Engineer: The target is an HMA domain-containing protein from Bacteroidota: MKNIVFAVVCLFGVVTSNAQDKNKKMTFEVDGKCDMCKMRIEKAALNVDGVKYAVWDIPTHQLSLIVDEHKTNAMEIKTALVGVGHDTKELKASQEAYDNVHPCCKYRDDNTDDSEKH

The starting nanobody, numbered sequentially along its chain, is: QVQLVESGGGLVQAGGSLRLSCAASGRTLRFELMAWFRQAPGKEREFVAAVFLVGAKNYADSVKGRFTISRDNAKNTVFLQMNSLKPEDTAVYYCAAGGLFFPYRKKKFKLYWGQGTQVTVSS

Here is the predicted structure of the unmutated complex.
Amino acid sequence: MKNIVFAVVCLFGVVTSNAQDKNKKMTFEVDGKCDMCKMRIEKAALNVDGVKYAVWDIPTHQLSLIVDEHKTNAMEIKTALVGVGHDTKELKASQEAYDNVHPCCKYRDDNTDDSEKH
Amino acid sequence: QVQLVESGGGLVQAGGSLRLSCAASGRTLRFELMAWFRQAPGKEREFVAAVFLVGAKNYADSVKGRFTISRDNAKNTVFLQMNSLKPEDTAVYYCAAGGLFFPYRKKKFKLYWGQGTQVTVSS
């Protein structure tokens, strides 16, 4: 009796390992600075097919997403973000893509070396 | 309409090389970004490499040092030179491109996808 119940529980645990989630929550850092960055980042993420929710938090730089895993994944979303000029940990925008963001979104300026200012 | 057509896939032995091409056609003004993704059976589509209009490049760690992305801006074509191929590189390779500009409205960035080309690396 006890051994049969234990085996049934293990079987149910295995069945769940392969399901893709239509509402996968994910979060990652995206470089940006201001409300215009927020609008730009969120719009670029929502234009990716399968992204259902996108909120970028100004103080933490965290992009929170709800994503259909059948349609997209984090690296596809990061590719769209870098294409509009916003760096992630893995992908860096070209200088030209970065230069096309609004002046208040010049998030790289905080990393400028003092010797370059002079 | 934007069309992306991949070519250059095939069967190759481990340690071998292949060169993929992807040509964009239709009403394209300019692509800020062109990229390669790949999808093995039962896996999600994963990033391989990207190249910007001005030549800046990004690579996935798994292919860095073995693969080289490049582009010909005059022909709207992106290439992927794949060297030292491993069985783990077996996948359908997809071309992606983004960054269309409409003259009188704010830019809208969207990734466009090709149909894919099969790469099979045998042991």

Analyst: All structures and outcomes here are computed predictions about the interface, not measurements.

Engineer: The first step changes V to A at position 54 in CDR2 and K to A at 108 in CDR3. What happens?

Analyst: The design ranks higher and becomes the parent. A54 rests against the target's E96, as valine did, and A108 grazes its N47, as lysine did. Both larger side chains seem dispensable, but the contacts don't explain the gain.

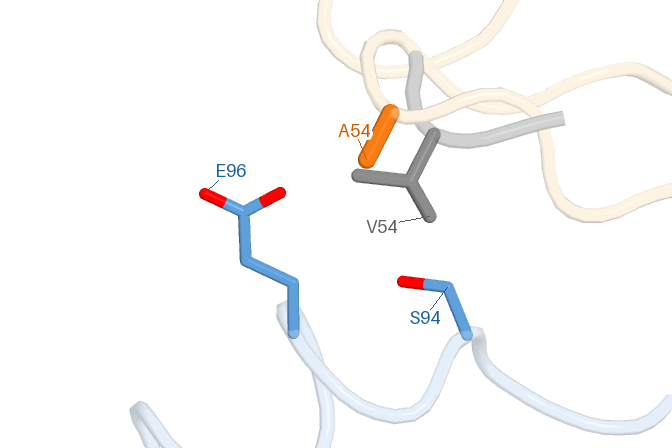
V54A beside the target's S94 and E96, with the old side chain gray, the new one orange and target residues blue. These views use one predicted model apiece and draw its polar contacts as dashes; a bond that most other predictions lack is treated as absent in the text.

Engineer: What about A to G at position 56 in CDR2, with K to R at 110 in CDR3?

Analyst: That is a better predicted binder, so both changes carry forward. Glycine only brushes the target's S94, where alanine packed, and R110 loses lysine's faint touch on N47. The binder's L111 gains packing on the target's A80, perhaps reflecting a better fit, though neither change can be credited alone.

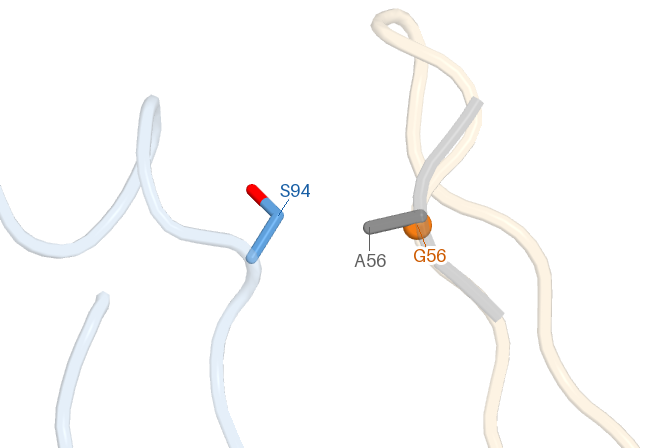
A56G near the target's S94.

Engineer: Next is F to W at position 52 in CDR2, with K to R at 107 in CDR3.

Analyst: It ranks far lower, and the parent stays. F52 lay against the target's V82, A93, S94 and A97, while K107 only skimmed K43. The variant has no reliable placement. Tryptophan may fit that patch badly, but the arginine could contribute.

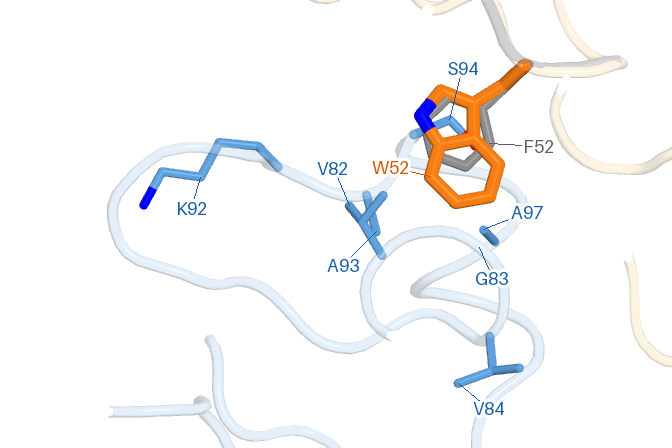
F52W overlaid on the parent's pose, with the target's V82, A93, S94 and A97.

Engineer: And E to N at position 32 in CDR1, plus G to H at 56?

Analyst: The pair ranks lower and is dropped. E32 lightly touched the target's G83, S94 and A97; N32 hydrogen-bonds to the G83 backbone. H56 packs on the target's S94 and bonds to its K92 backbone. The binder's F52 gains the target's G83, while A54 loses E96. The new hydrogen bonds may not repay the cost of shedding water and rearranging the loop.

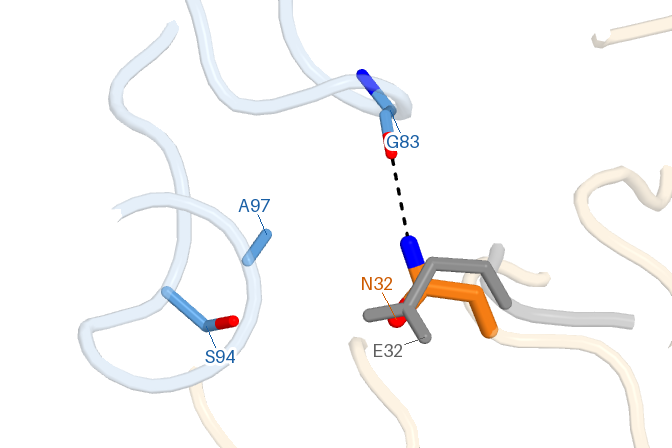
E32N with the target's G83, S94 and A97.

Engineer: What does F to A at position 52 do alone?

Analyst: It makes a far poorer predicted binder, with no dependable pose, so the parent stands. A methyl group cannot cover the target's V82, A93, S94 and A97 as the ring did. That suggests F52 is a hydrophobic anchor.

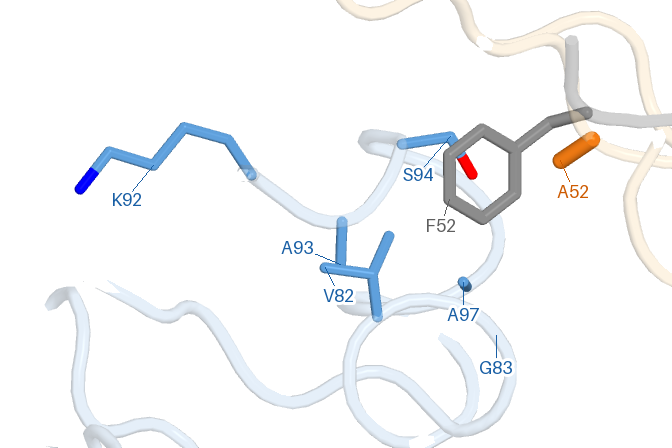
F52A with the target's V82, A93, S94 and A97.

Engineer: How about E to Q at position 32 and F to N at 109 in CDR3?

Analyst: This ranks far lower and is discarded. The pose shifts, bringing the binder's F52 against the target's K92. Q32 stays peripheral, grazing the target's G83, E96 and A97. F109 packed on the target's A80, G83 and V84, whereas N109 merely brushes K43, A44, N47 and V84. Losing the ring from that nonpolar helix face is the likelier cause.

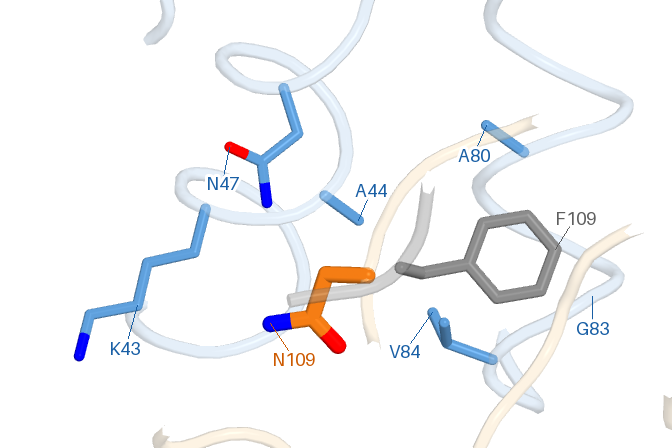
F109N with the target's K43, A44, N47, A80, G83 and V84.

Engineer: Suppose L becomes K at position 33 in CDR1.

Analyst: The result is a far poorer predicted binder, and L33 stays. Leucine packed on the target's T79; with lysine, the model cannot settle on a pose. Burying a charge in place of a hydrophobic contact is probably costly.

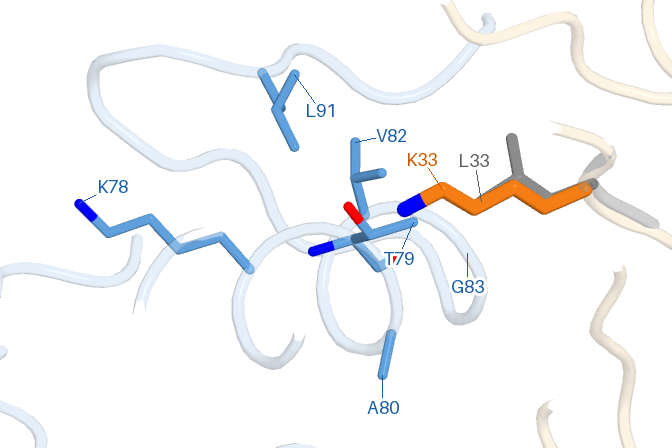
L33K overlaid on the parent's pose, near the target's T79 and V82.

Engineer: Now F to L at position 52, with G to Y at 56?

Analyst: They rank far lower, and neither is kept. The parent had F52 on the target's V82 patch and G56 just reaching S94, but the variant's placement is uncertain. Leucine may lack the ring's flat surface, or tyrosine may crowd the loop.

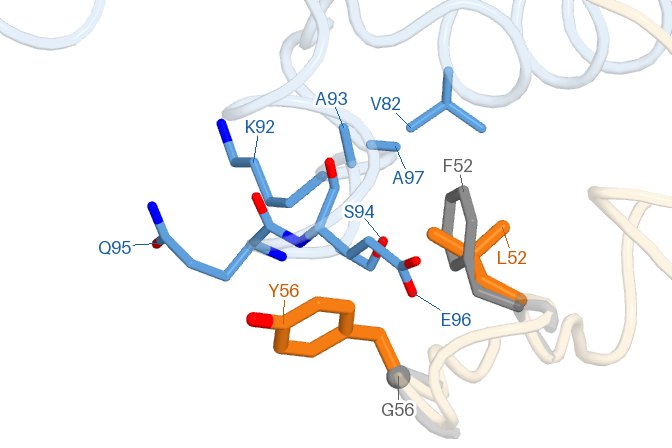
F52L and G56Y overlaid on the parent's pose, with the target's V82 and K92 through A97.

Engineer: What follows from L to Q at position 33 and A to H at 54?

Analyst: A far poorer predicted binder, so the parent remains. The nanobody adopts a different pose. Q33 gives up leucine's packing on the target's T79 and only grazes V82, while H54 loses E96 and finds no steady partner. This fits a preference for a nonpolar residue at 33, though histidine may share the blame.

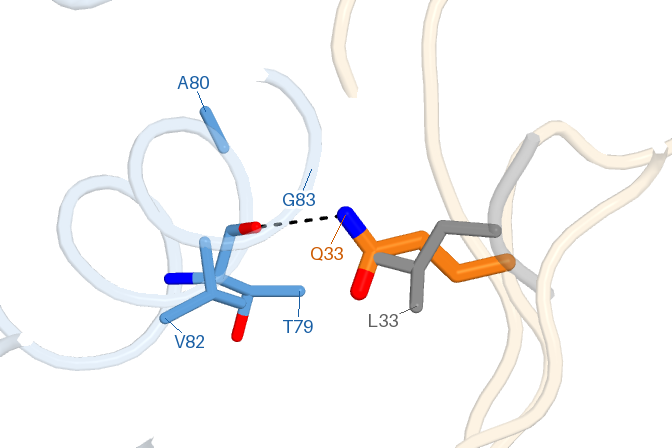
L33Q with the target's T79, A80, V82 and G83.

Engineer: Take F to Y at position 52 and N to D at 58, also in CDR2.

Analyst: That combination ranks far lower and is set aside, with no trustworthy pose. N58 packed on the target's L91 and hydrogen-bonded to its K92 backbone. Aspartate cannot donate a hydrogen bond as that amide can, and tyrosine adds a hydroxyl to the ring that sat by the target's V82. Either could hurt.

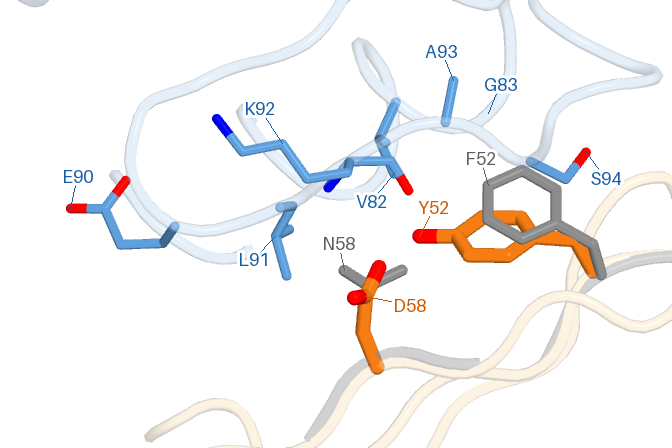
F52Y and N58D overlaid on the parent's pose, with the target's V82, L91, K92 and S94.

Engineer: And G to N at position 56, with L to Y at 111 in CDR3?

Analyst: Together they give a far poorer predicted binder, leaving the parent in place. G56 skimmed the target's S94, and L111 nestled against T79 and A80. No convincing pose emerges. Both replacements add bulk and polarity, which either site may be unable to accommodate.

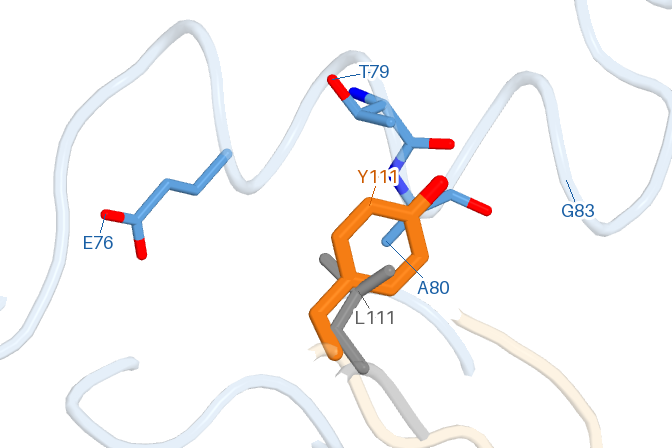
L111Y with the target's E76, T79, A80 and G83.

Engineer: What about A to D at position 54?

Analyst: It ranks higher and becomes the parent. Alanine simply packed on the target's E96. Aspartate keeps that contact and adds hydrogen bonds to the target's S94 and the E96 backbone. Those bonds apparently outweigh the repulsion from E96's nearby negative charge.

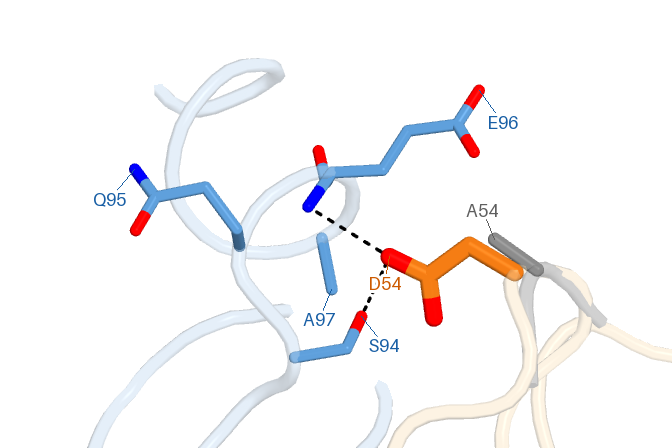
A54D with the target's S94, Q95, E96 and A97.

Engineer: Then A to T at position 108?

Analyst: The ranking is about the same, so A108 stays. Alanine grazed the target's N47, and threonine grazes both K43 and N47. This position seems too peripheral for a small addition to matter.

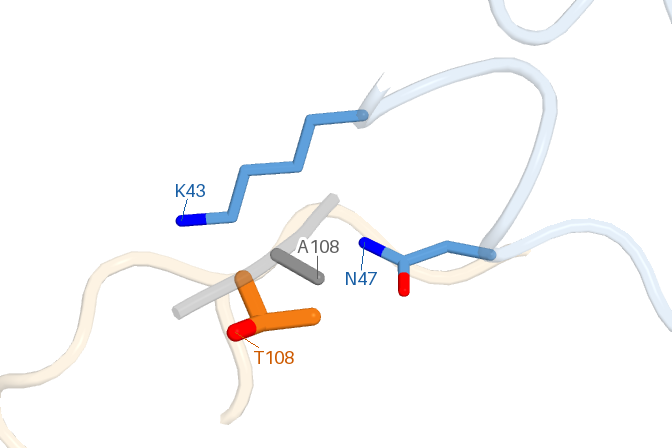
A108T near the target's K43 and N47.

Engineer: How does R to Y at position 110 fare?

Analyst: It ranks far lower, and arginine is retained. In this parent R110 only brushes the target's N47, yet tyrosine leaves the pose unresolved. So slight a contact doesn't explain the drop; an effect on CDR3's shape is possible.

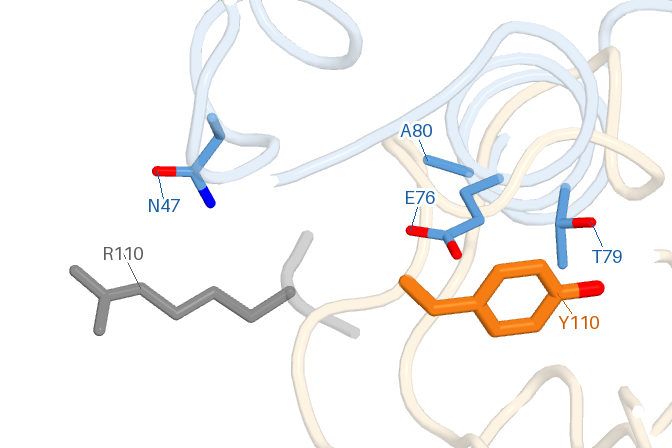
R110Y overlaid on the parent's pose, with the target's N47, E76, T79 and A80.

Engineer: Consider D to N at position 54, with F to P at 109.

Analyst: The variant is a far poorer predicted binder and is not kept. It has no reliable pose. In the parent, D54 bonds to the target's S94 and E96, while F109 covers A80, G83 and V84 and makes a backbone hydrogen bond to N47. Proline removes both the aromatic ring and the backbone NH, making it the stronger suspect, although D54 also loses its charge.

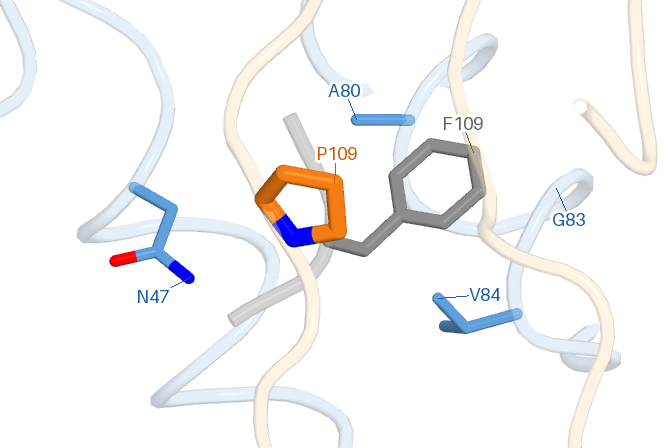
F109P with the target's N47, A80, G83 and V84.

Engineer: What if L becomes V at position 111?

Analyst: The design ranks far lower, so leucine stays. L111 packed on the target's T79 and A80, and with valine the placement becomes uncertain. Valine is shorter and branches nearer the backbone, suggesting that shape matters here as well as hydrophobicity.

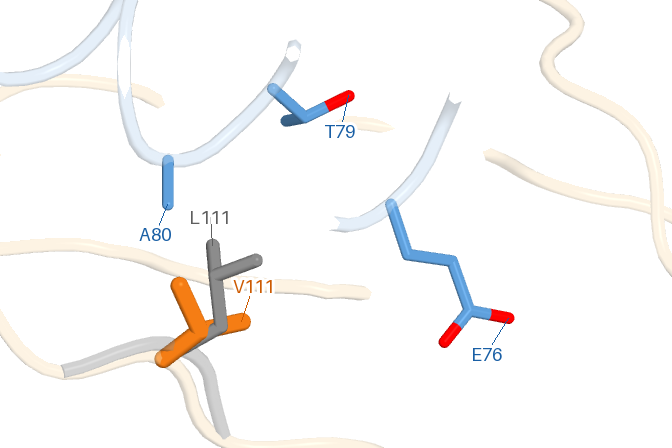
L111V overlaid on the parent's pose, with the target's E76, T79 and A80.

Engineer: And G to R at position 56?

Analyst: That is a far poorer predicted binder, and G56 remains. Where glycine skimmed the target's S94, arginine packs on K92 and S94 but approaches the target's positive R108. The binder's E32 also nears the target's negative E96, and L111 loses A80. Repulsion may contribute, but every larger residue tried in place of this glycine accompanies a drop, hinting at limited room.

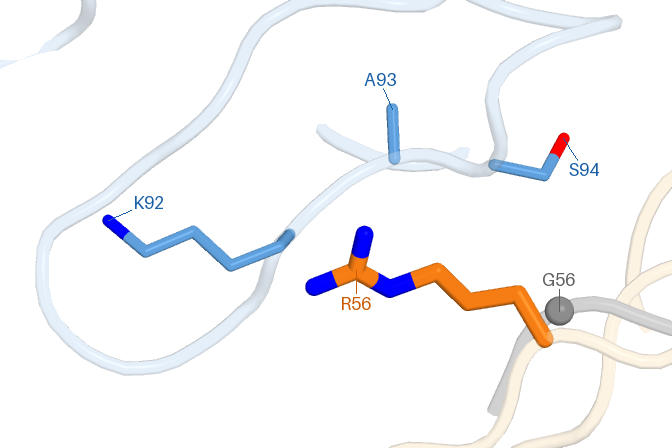
G56R with the target's K92, A93 and S94.

Engineer: What about L to I at position 33, with F to P at 52?

Analyst: It ranks far lower, and the parent holds. I33 keeps the target's T79 and adds V82, but P52 loses the ring's packing and only grazes K92 and S94. The pose shifts: the binder's E32 packs on the target's G83 and A97 and bonds to S94, while the binder's F37 loses T79 and D54 loses both hydrogen bonds. The missing F52 anchor is the likely cause, so isoleucine's own effect stays unknown.

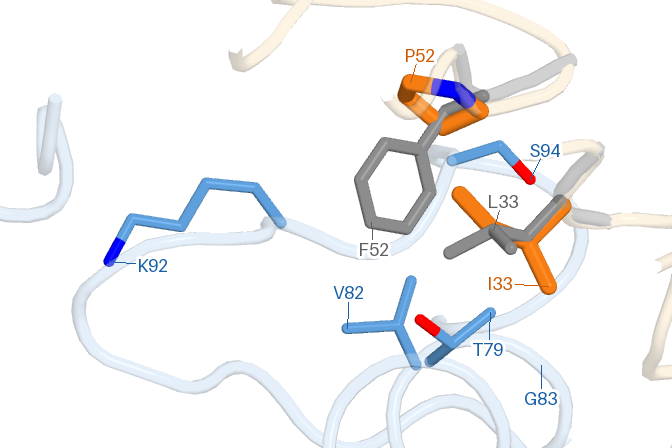
F52P and L33I, with the parent overlaid on the variant's pose, near the target's T79, V82, G83, K92 and S94.

Engineer: Which design comes out best overall?

Analyst: The one carrying V to D at position 54, A to G at 56, K to A at 108 and K to R at 110. It ranks far higher than the start, with a confidently predicted interface: QVQLVESGGGLVQAGGSLRLSCAASGRTLRFELMAWFRQAPGKEREFVAAVFLDGGKNYADSVKGRFTISRDNAKNTVFLQMNSLKPEDTAVYYCAAGGLFFPYRKKAFRLYWGQGTQVTVSS

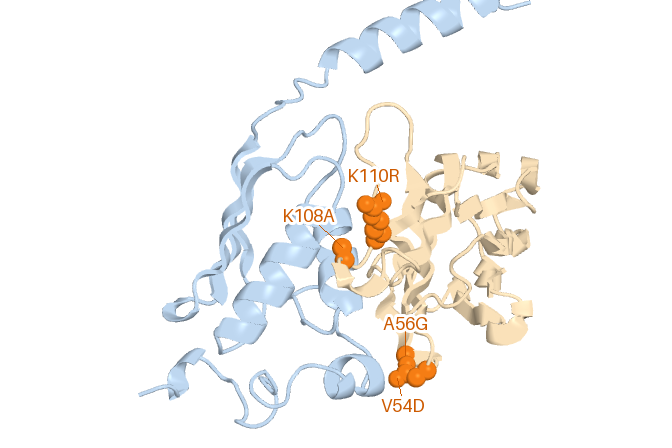
The final complex, with the target pale blue, the binder pale orange and side chains that differ from the start as orange spheres.

Engineer: So what does this target want from a binder?

Analyst: The predictions favor well-fitted hydrophobic side chains along the target's helix from M75 to V84. That means phenylalanine at binder position 52, bridging the target's V82 to A93, S94 and A97, and another at 109, over A80, G83 and V84. Leucines at 33 and 111 suit the target's T79.

The binder's framework contributes too, though it is never varied. F37, F47 and W113 pack around the target's M75, E76, T79 and L91. The binder's E44 and R45 meet the target's N73, and R45 forms a salt bridge with E76.

At the edge, the predictions favor short polar residues, with D54 bonding to the target's S94 and E96, and N58 to its K92 backbone. They also favor glycine at binder position 56 and arginine over tyrosine at 110, while 108 accepts alanine or threonine. They argue against replacing either phenylalanine anchor, putting polarity at 33, resizing 111 or adding bulk at 56, even when new contacts appear.